The target was RNA polymerase subunit sigma-24 from an unclassified member of candidate division Zixibacteria.

Target sequence: MSVAQVEDNILIAEIAEGDKSAMRALVERYKRKAYYLALGMVGNRDEALDISQEAFIRVFKSARKFERDQKFFPWFYSIVANLCKDDLQRREKRDSKAVDLEENDFLLVDESNPETKMILKEQAQILQKALAQLSFEDREIIMLKHFRDMPYDEISRLLNIPKGTVMSRLYYARKKLAKLCHELA

Starting minibinder: MTAEQLEAQRRKFYALLMLAKRLKKEPGSPYSKEEYDDFIVRFRLMVKVLKDWIKEQKAEDAAAQ

Modelled complex:
């Protein structure tokens, strides 16, 4: 077990006893990871922030159940992934059109350099739409490999699938994403 | 997609990544620091995706010969 993994387990044990400082330290270590994993899965910034925050609430409530011989990130990741799945199911039932309208409301026009500033937003939105057309499993494996830089054998263990399946899913998921981005541009 | 199209797309997202990094440092930006970080993470993700696909496409092309 690495030094970082030992530190996580110490923080979780302190959190299980109600230590707010330990909880703050764990949030600082994982808040960006949780946010960007969720952003890749659900594609909406406000929802990704809410999911990240809820994930830490669940860590706080479940810290006593965490087994000390386990790695924290796989356990934490399962919480984030499940929250993303729940969010996508609720969004599909409730209101998919409102999400599109919210994207248009947040632009501030700066006439000094409007074209350059808008291209970033437009291209990020194209990427978001392409990711949203992938299955959850395809988004998940892309984020684990290309955002988290996880080796294939770690992804295989995390998702409980054969390494060959990881490699083939990544191959097809990357191909789909790149094609969608090209088509939507 | 052809290998040429993939390389062009990779270069586009790399340019967007560098632009986002530069504009994040400039005063008077219309986007927050957090919004620039979101652009950077997304464009970097796509650059990495395309690099691996291009590598695999080249390996497939070599194997077919």
């Amino acid at each position: 077990m690495s030094v970082a993994q030992v530190e996580d387990n110490i923080l979780i044990a302190e959190i299980a006893e109600g230590d707010k400082s330990a909880m703050r330290a764990l949030v600082e270590r994982y808040k960006r990871k949780a946010y960007y994993l969720a952003l890749g899965m659900v594609g909406n910034r406000d929802e990704a922030l809410d999911i990240s925050q809820e994930a830490f609430i669940r860590v706080f409530k479940s810290a006593r159940k965490f087994e000390r011989d386990q790695k924290f990130f796989p356990w934490f990741y399962s919480i984030v992934a499940n929250l993303c799945k729940d969010d996508l199911q609720r969004r599909e039932k409730r209101d998919s059109k409102a999400v599109d309208l919210e994207e248009n409301d947040f632009l501030l026009v700066d006439e000094s350099n409007p074209e350059t500033k808008m291209i970033l937003k437009e291209q990020a939105q194209i990427l978001q739409k392409a990711l949203a057309q992938l299955s959850f499993e395809d988004r998940e494996i892309i984020m684990l490999k290309h955002f988290r830089d996880m080796p294939y054998d770690e992804i295989s263990r995390l998702l409980n699938i054969p390494k060959g399946t990881v490699m083939s899913r990544l191959y097809y998921a990357r191909k789909k994403l790149a094609k969608l981005c090209h088509e939507l541009a | 997609m052809t290998a040429e199209q993939l390389e062009a797309q990779r270069r586009k997202f790399y340019a967007l990544l560098m632009l986002a990094k530069r504009l994040k440092k400039e005063p008077g930006s219309p986007y927050s620091k957090e919004e620039y970080d979101d652009f950077i993470v997304r464009f970097r993700l796509m650059v990495k995706v395309l690099k691996d696909w291009i590598k695999e496409q080249k390996a497939e092309d070599a194997a077919a010969q």

All structures were modeled, and their effects on binding are estimates that no experiment has tested.

Following Val41Lys, the binder was predicted to bind the target much more weakly. Val41, on the binder's second helix, had rested against the target's Tyr36 and Phe147. Lysine reached the same rings, but probably paid heavily for bringing a charge into an aromatic patch that suited a compact hydrophobic group. The starting design remained the reference.

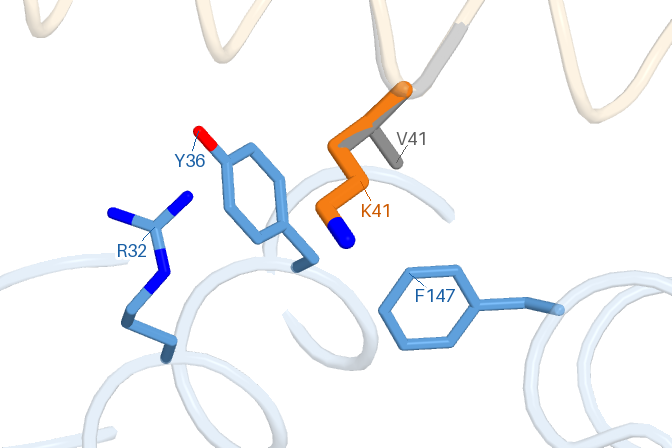
Val41Lys beside the target's Tyr36 and Phe147, with the old side chain gray, the new one orange and target residues blue. The close-ups each come from a single predicted structure, whose polar contacts are dashed; some don't hold up in repeat predictions, and the text doesn't count them.

For the Arg42Leu mutant, the modeled interface bound better. One position along the helix, the arginine had lain against the target's Leu39 and Gln128 without forming a salt bridge. Leucine kept Gln128 and exchanged Leu39 for Leu127. The gain plausibly came from replacing an unpaired charge with a nonpolar side chain in largely greasy surroundings. This mutant became the reference, and Leu42 was carried forward.

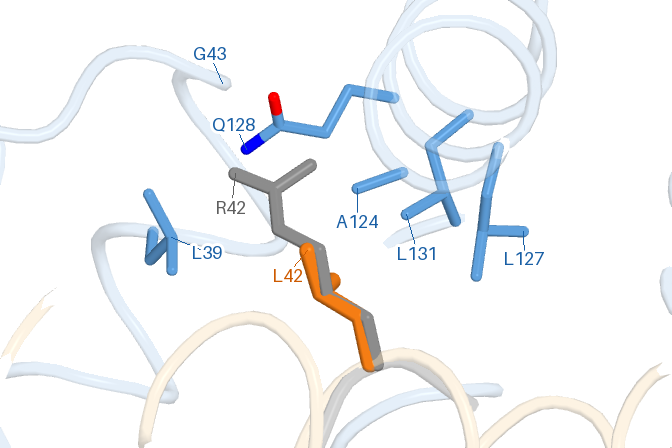
Arg42Leu with the target's Leu39, Leu127 and Gln128.

Pro30Lys gave a predicted affinity similar to that of the reference. The proline, in the loop between the binder's helices, had leaned on the target's Lys117, and the new lysine did likewise. The flexible side chains could presumably hold their like charges apart. The edit was not kept.

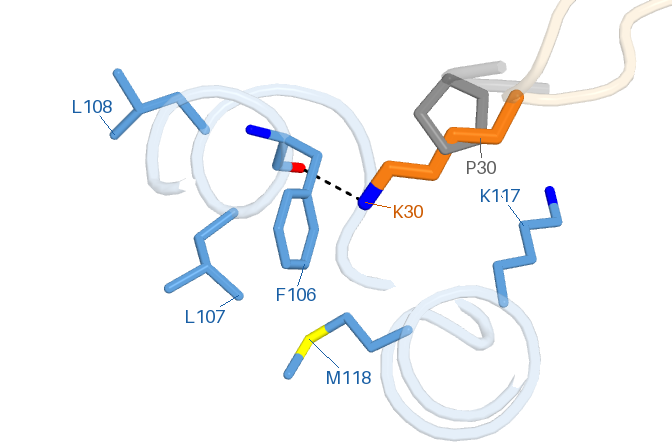
Pro30Lys near the target's Lys117 and Met118.

Computed binding after Lys48Leu was about the same. Lys48, on the second helix, had packed against the target's His146 and formed a salt bridge with its Asp149. Leucine preserved the packing and gave up the ion pair, which suggested that the pair was dispensable when the replacement fitted well. The reference kept its lysine.

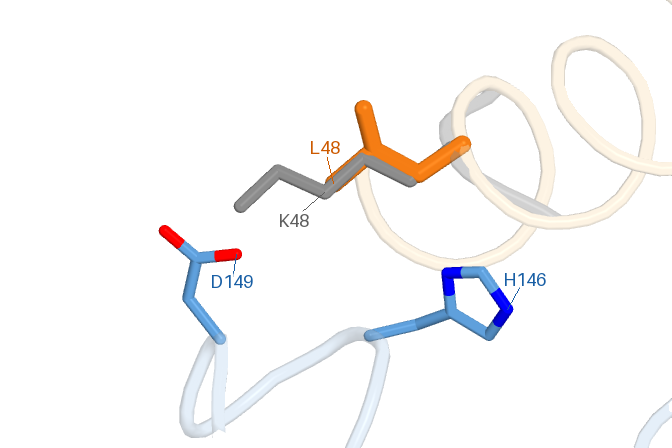
Lys48Leu with the target's His146 and Asp149.

No real effect on affinity was expected from Leu19Ser. On the binder's first helix, Leu19 had touched the target's Thr116 and Leu120, whereas the short serine only grazed Leu120. Other binder residues, including Phe39 and Phe43, also covered Leu120, which may explain why the loss mattered so little. The reference was unchanged.

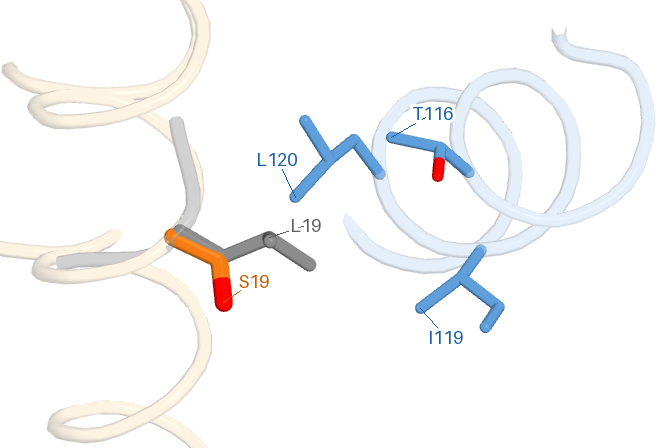
Leu19Ser opposite the target's Thr116, Ile119 and Leu120.

The predicted interaction between the target and the Pro30His mutant was essentially unaffected. Histidine lay against the target's Lys117, just as proline had. With three quite different residues performing alike, this loop position seemed to impose little chemical preference, and the proline stayed.

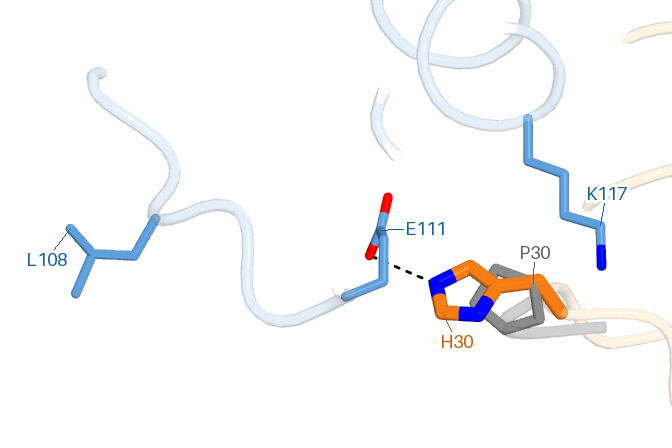
Pro30His near the target's Leu108, Glu111 and Lys117.

Following Phe39Trp, the binder was expected to hold the target about as strongly as before. Phe39, early in the second helix, had sat on the target's Leu120, Lys121 and Ala124, and the indole covered the same residues. Nearby, the binder's Leu16 gained contact with Leu120, while its Tyr31 lost a hydrogen bond to the backbone of the target's Lys117. The larger ring apparently fitted without offering a net advantage, and it was not adopted.

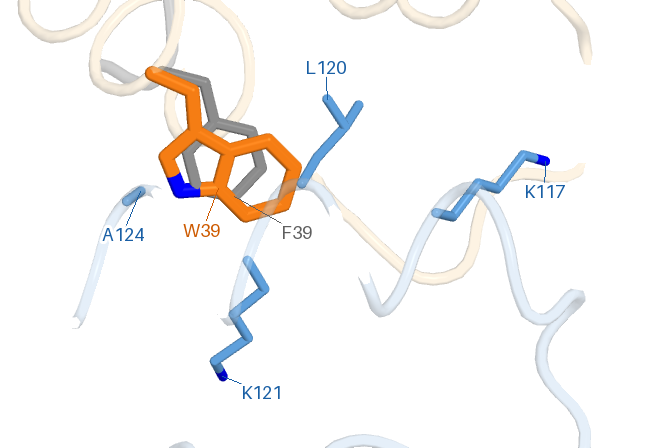
Phe39Trp against the target's Leu120, Lys121 and Ala124.

For the Lys48Ile mutant, the interface was predicted to bind worse. Isoleucine retained the packing on the target's His146 and lost the salt bridge to Asp149, but so had leucine at no evident cost, so these contacts did not explain the difference. Isoleucine branches close to the backbone and may have sat less comfortably in the helix. Lys48 was retained.

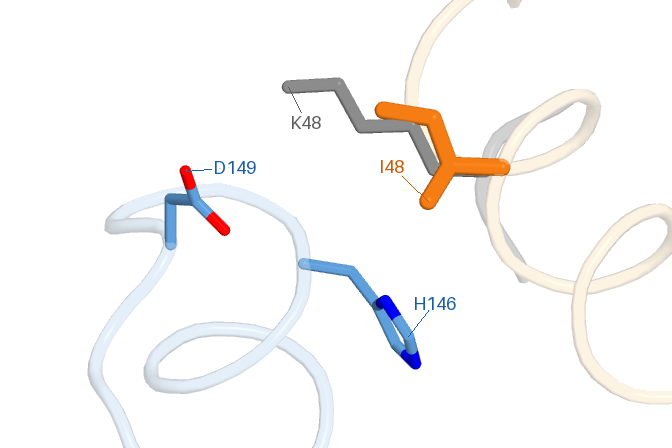
Lys48Ile with the target's His146 and Asp149.

Asp37Glu left the computed affinity close to that of the reference, where Asp37, near the start of the second helix, only brushed the target's Arg32 and Tyr36. The longer glutamate formed a salt bridge with Arg32, but the binder's Arg44 now also lay close to that arginine. Repulsion may have offset the attraction, or an ion pair here may simply have been worth little. The edit was set aside.

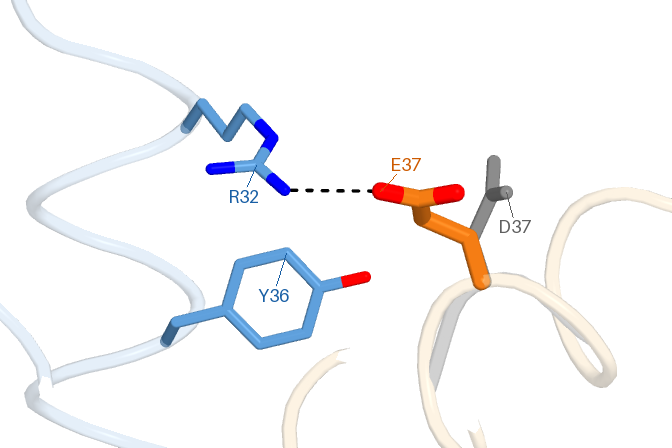
Asp37Glu beside the target's Arg32 and Tyr36.

Predicted binding after Gln9Met was much the same. Gln9, on the first helix, had hydrogen-bonded to the backbone of the target's Ala178. Methionine could not replace that bond and instead packed against Ala178, Cys181 and His182. It looked like an even trade of a polar contact for nonpolar ones, and the reference kept glutamine.

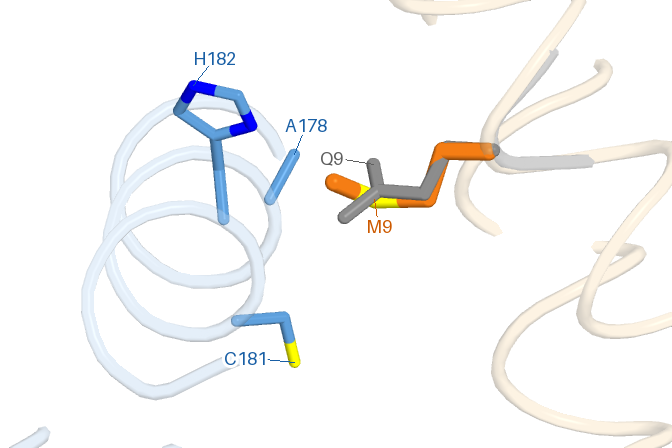
Gln9Met with the target's Ala178, Cys181 and His182.

The expected effect of Asp37Gln on affinity was negligible. The neutral glutamine settled against the target's Arg32 and Tyr36, which aspartate had scarcely reached. Since neither this closer packing nor glutamate's salt bridge had helped, position 37 appeared to contribute little, and it remained aspartate.

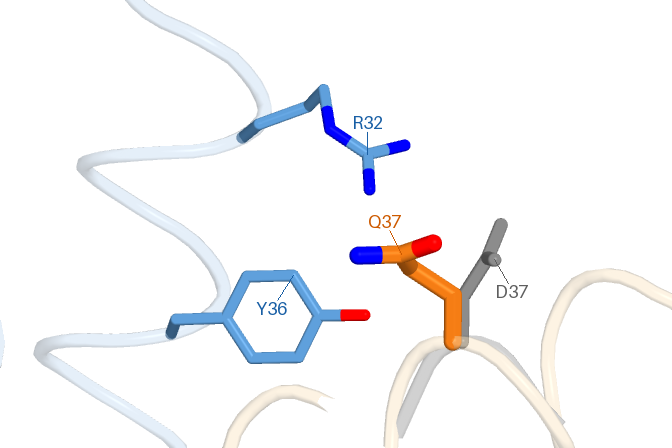
Asp37Gln beside the target's Arg32 and Tyr36.

The modeled interaction between the target and the Asp38Pro mutant suffered. The binder's Asp38 had hydrogen-bonded to the target's Tyr35 and Tyr36, packed against both and against Leu39, and made a salt bridge with Arg45. Proline lost this whole network and touched the target's Phe106 instead, while contacts shifted around the binder's first helix and loop. The missing carboxylate was a likely cause, although proline also lacks a backbone NH and could have disturbed the helix. The edit was dropped.

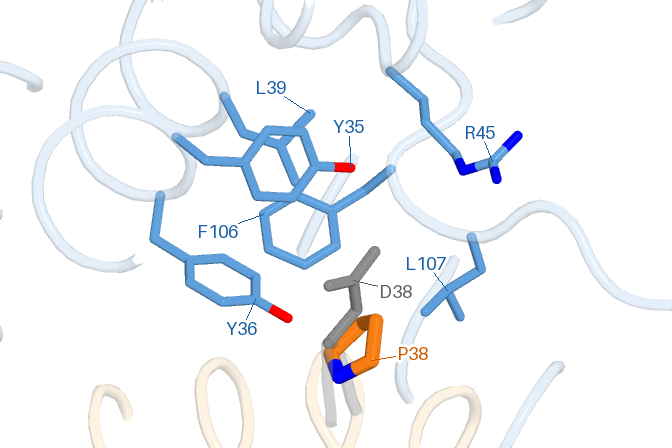
Asp38Pro with the target's Tyr35, Tyr36, Arg45 and Phe106.

Following Met46Phe, the binder was predicted to bind about as strongly as the reference. Midway along the second helix, Met46 had nestled among the target's Leu127, Leu177, Ala178 and Cys181. Phenylalanine engaged the same set, though the binder's Gln9 lost its hydrogen bond to Ala178. This hydrophobic pocket seemed to accept either a flexible chain or a ring, and methionine stayed.

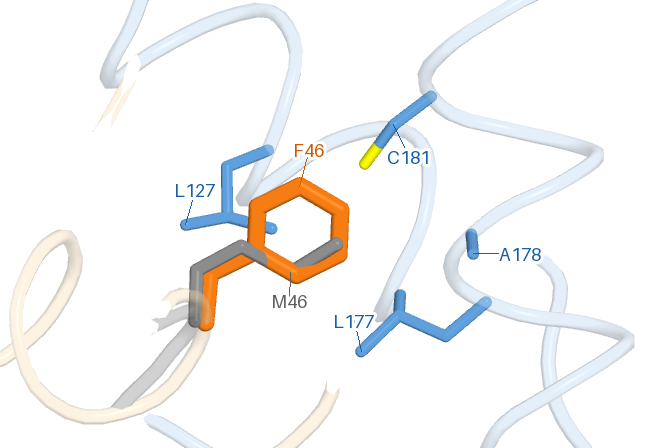
Met46Phe among the target's Leu127, Leu177, Ala178 and Cys181.

For the Phe39Arg mutant, the computed interface bound worse. Arginine still met the target's Leu120 and Ala124, but lost the phenylalanine's contact with Lys121, as did the binder's Tyr31. Given that tryptophan had been tolerated, the site probably favored a broad nonpolar face over a positive charge next to a target lysine. The reference kept Phe39.

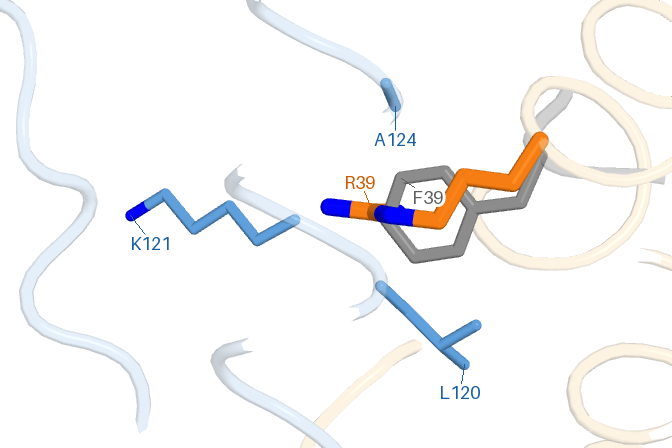
Phe39Arg against the target's Leu120, Lys121 and Ala124.

Trp53Ala had a higher predicted affinity than the reference. Toward the far end of the second helix, the tryptophan had packed on the target's Lys175 and Ala178, whereas alanine made only glancing contact with Arg174. With the ring gone, the binder's Gln57 hydrogen-bonded to Lys175 and its Glu60 formed a salt bridge with the same lysine. The indole had probably been keeping Lys175 from better polar partners. This mutant became the reference.

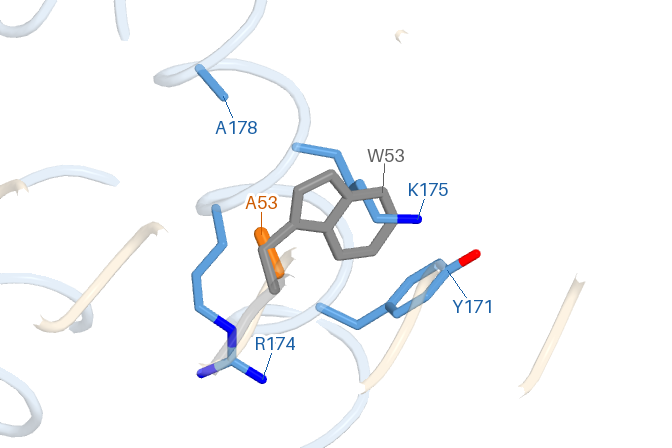
Trp53Ala with the target's Tyr171, Arg174, Lys175 and Ala178.

The best design overall was Arg42Leu + Trp53Ala, with a confidently modeled interface and predicted binding far stronger than that of the starting design.

Final sequence: MTAEQLEAQRRKFYALLMLAKRLKKEPGSPYSKEEYDDFIVLFRLMVKVLKDAIKEQKAEDAAAQ

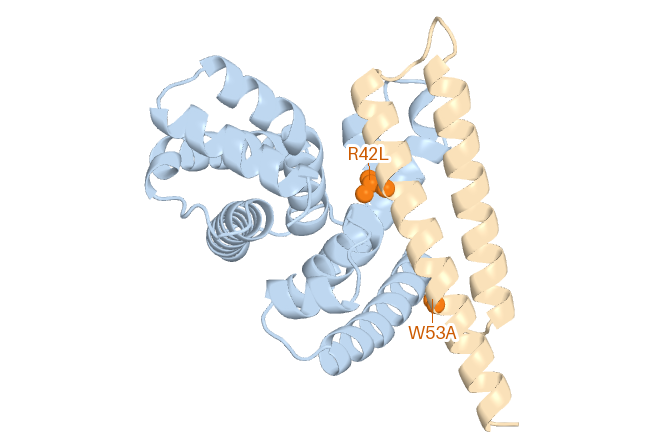
The final complex, with the target pale blue, the binder pale orange and the side chains changed by Arg42Leu + Trp53Ala as orange spheres.

For this target, the predictions favored a binder whose second helix presented a hydrophobic face with polar contacts at either end. That face called for an aromatic residue at 39, a compact nonpolar one at 41, leucine at 42, and methionine or phenylalanine at 46. The binder's Phe43, Leu45 and Val49 completed it, though they were never varied. At one end, Asp38 tied into the target's Tyr35, Tyr36 and Arg45. At the other, the binder's Asp52 and Glu56, also unvaried, paired with the target's Arg174, and a small residue at 53 appeared to let Gln57 and Glu60 reach the target's Lys175.

Binder positions 9, 19, 30 and 37 accepted the substitutions tried without benefiting, and 48 took lysine or leucine. The models argued against positive charge at 39, 41 or 42, proline at 38, isoleucine at 48, and a bulky ring at 53.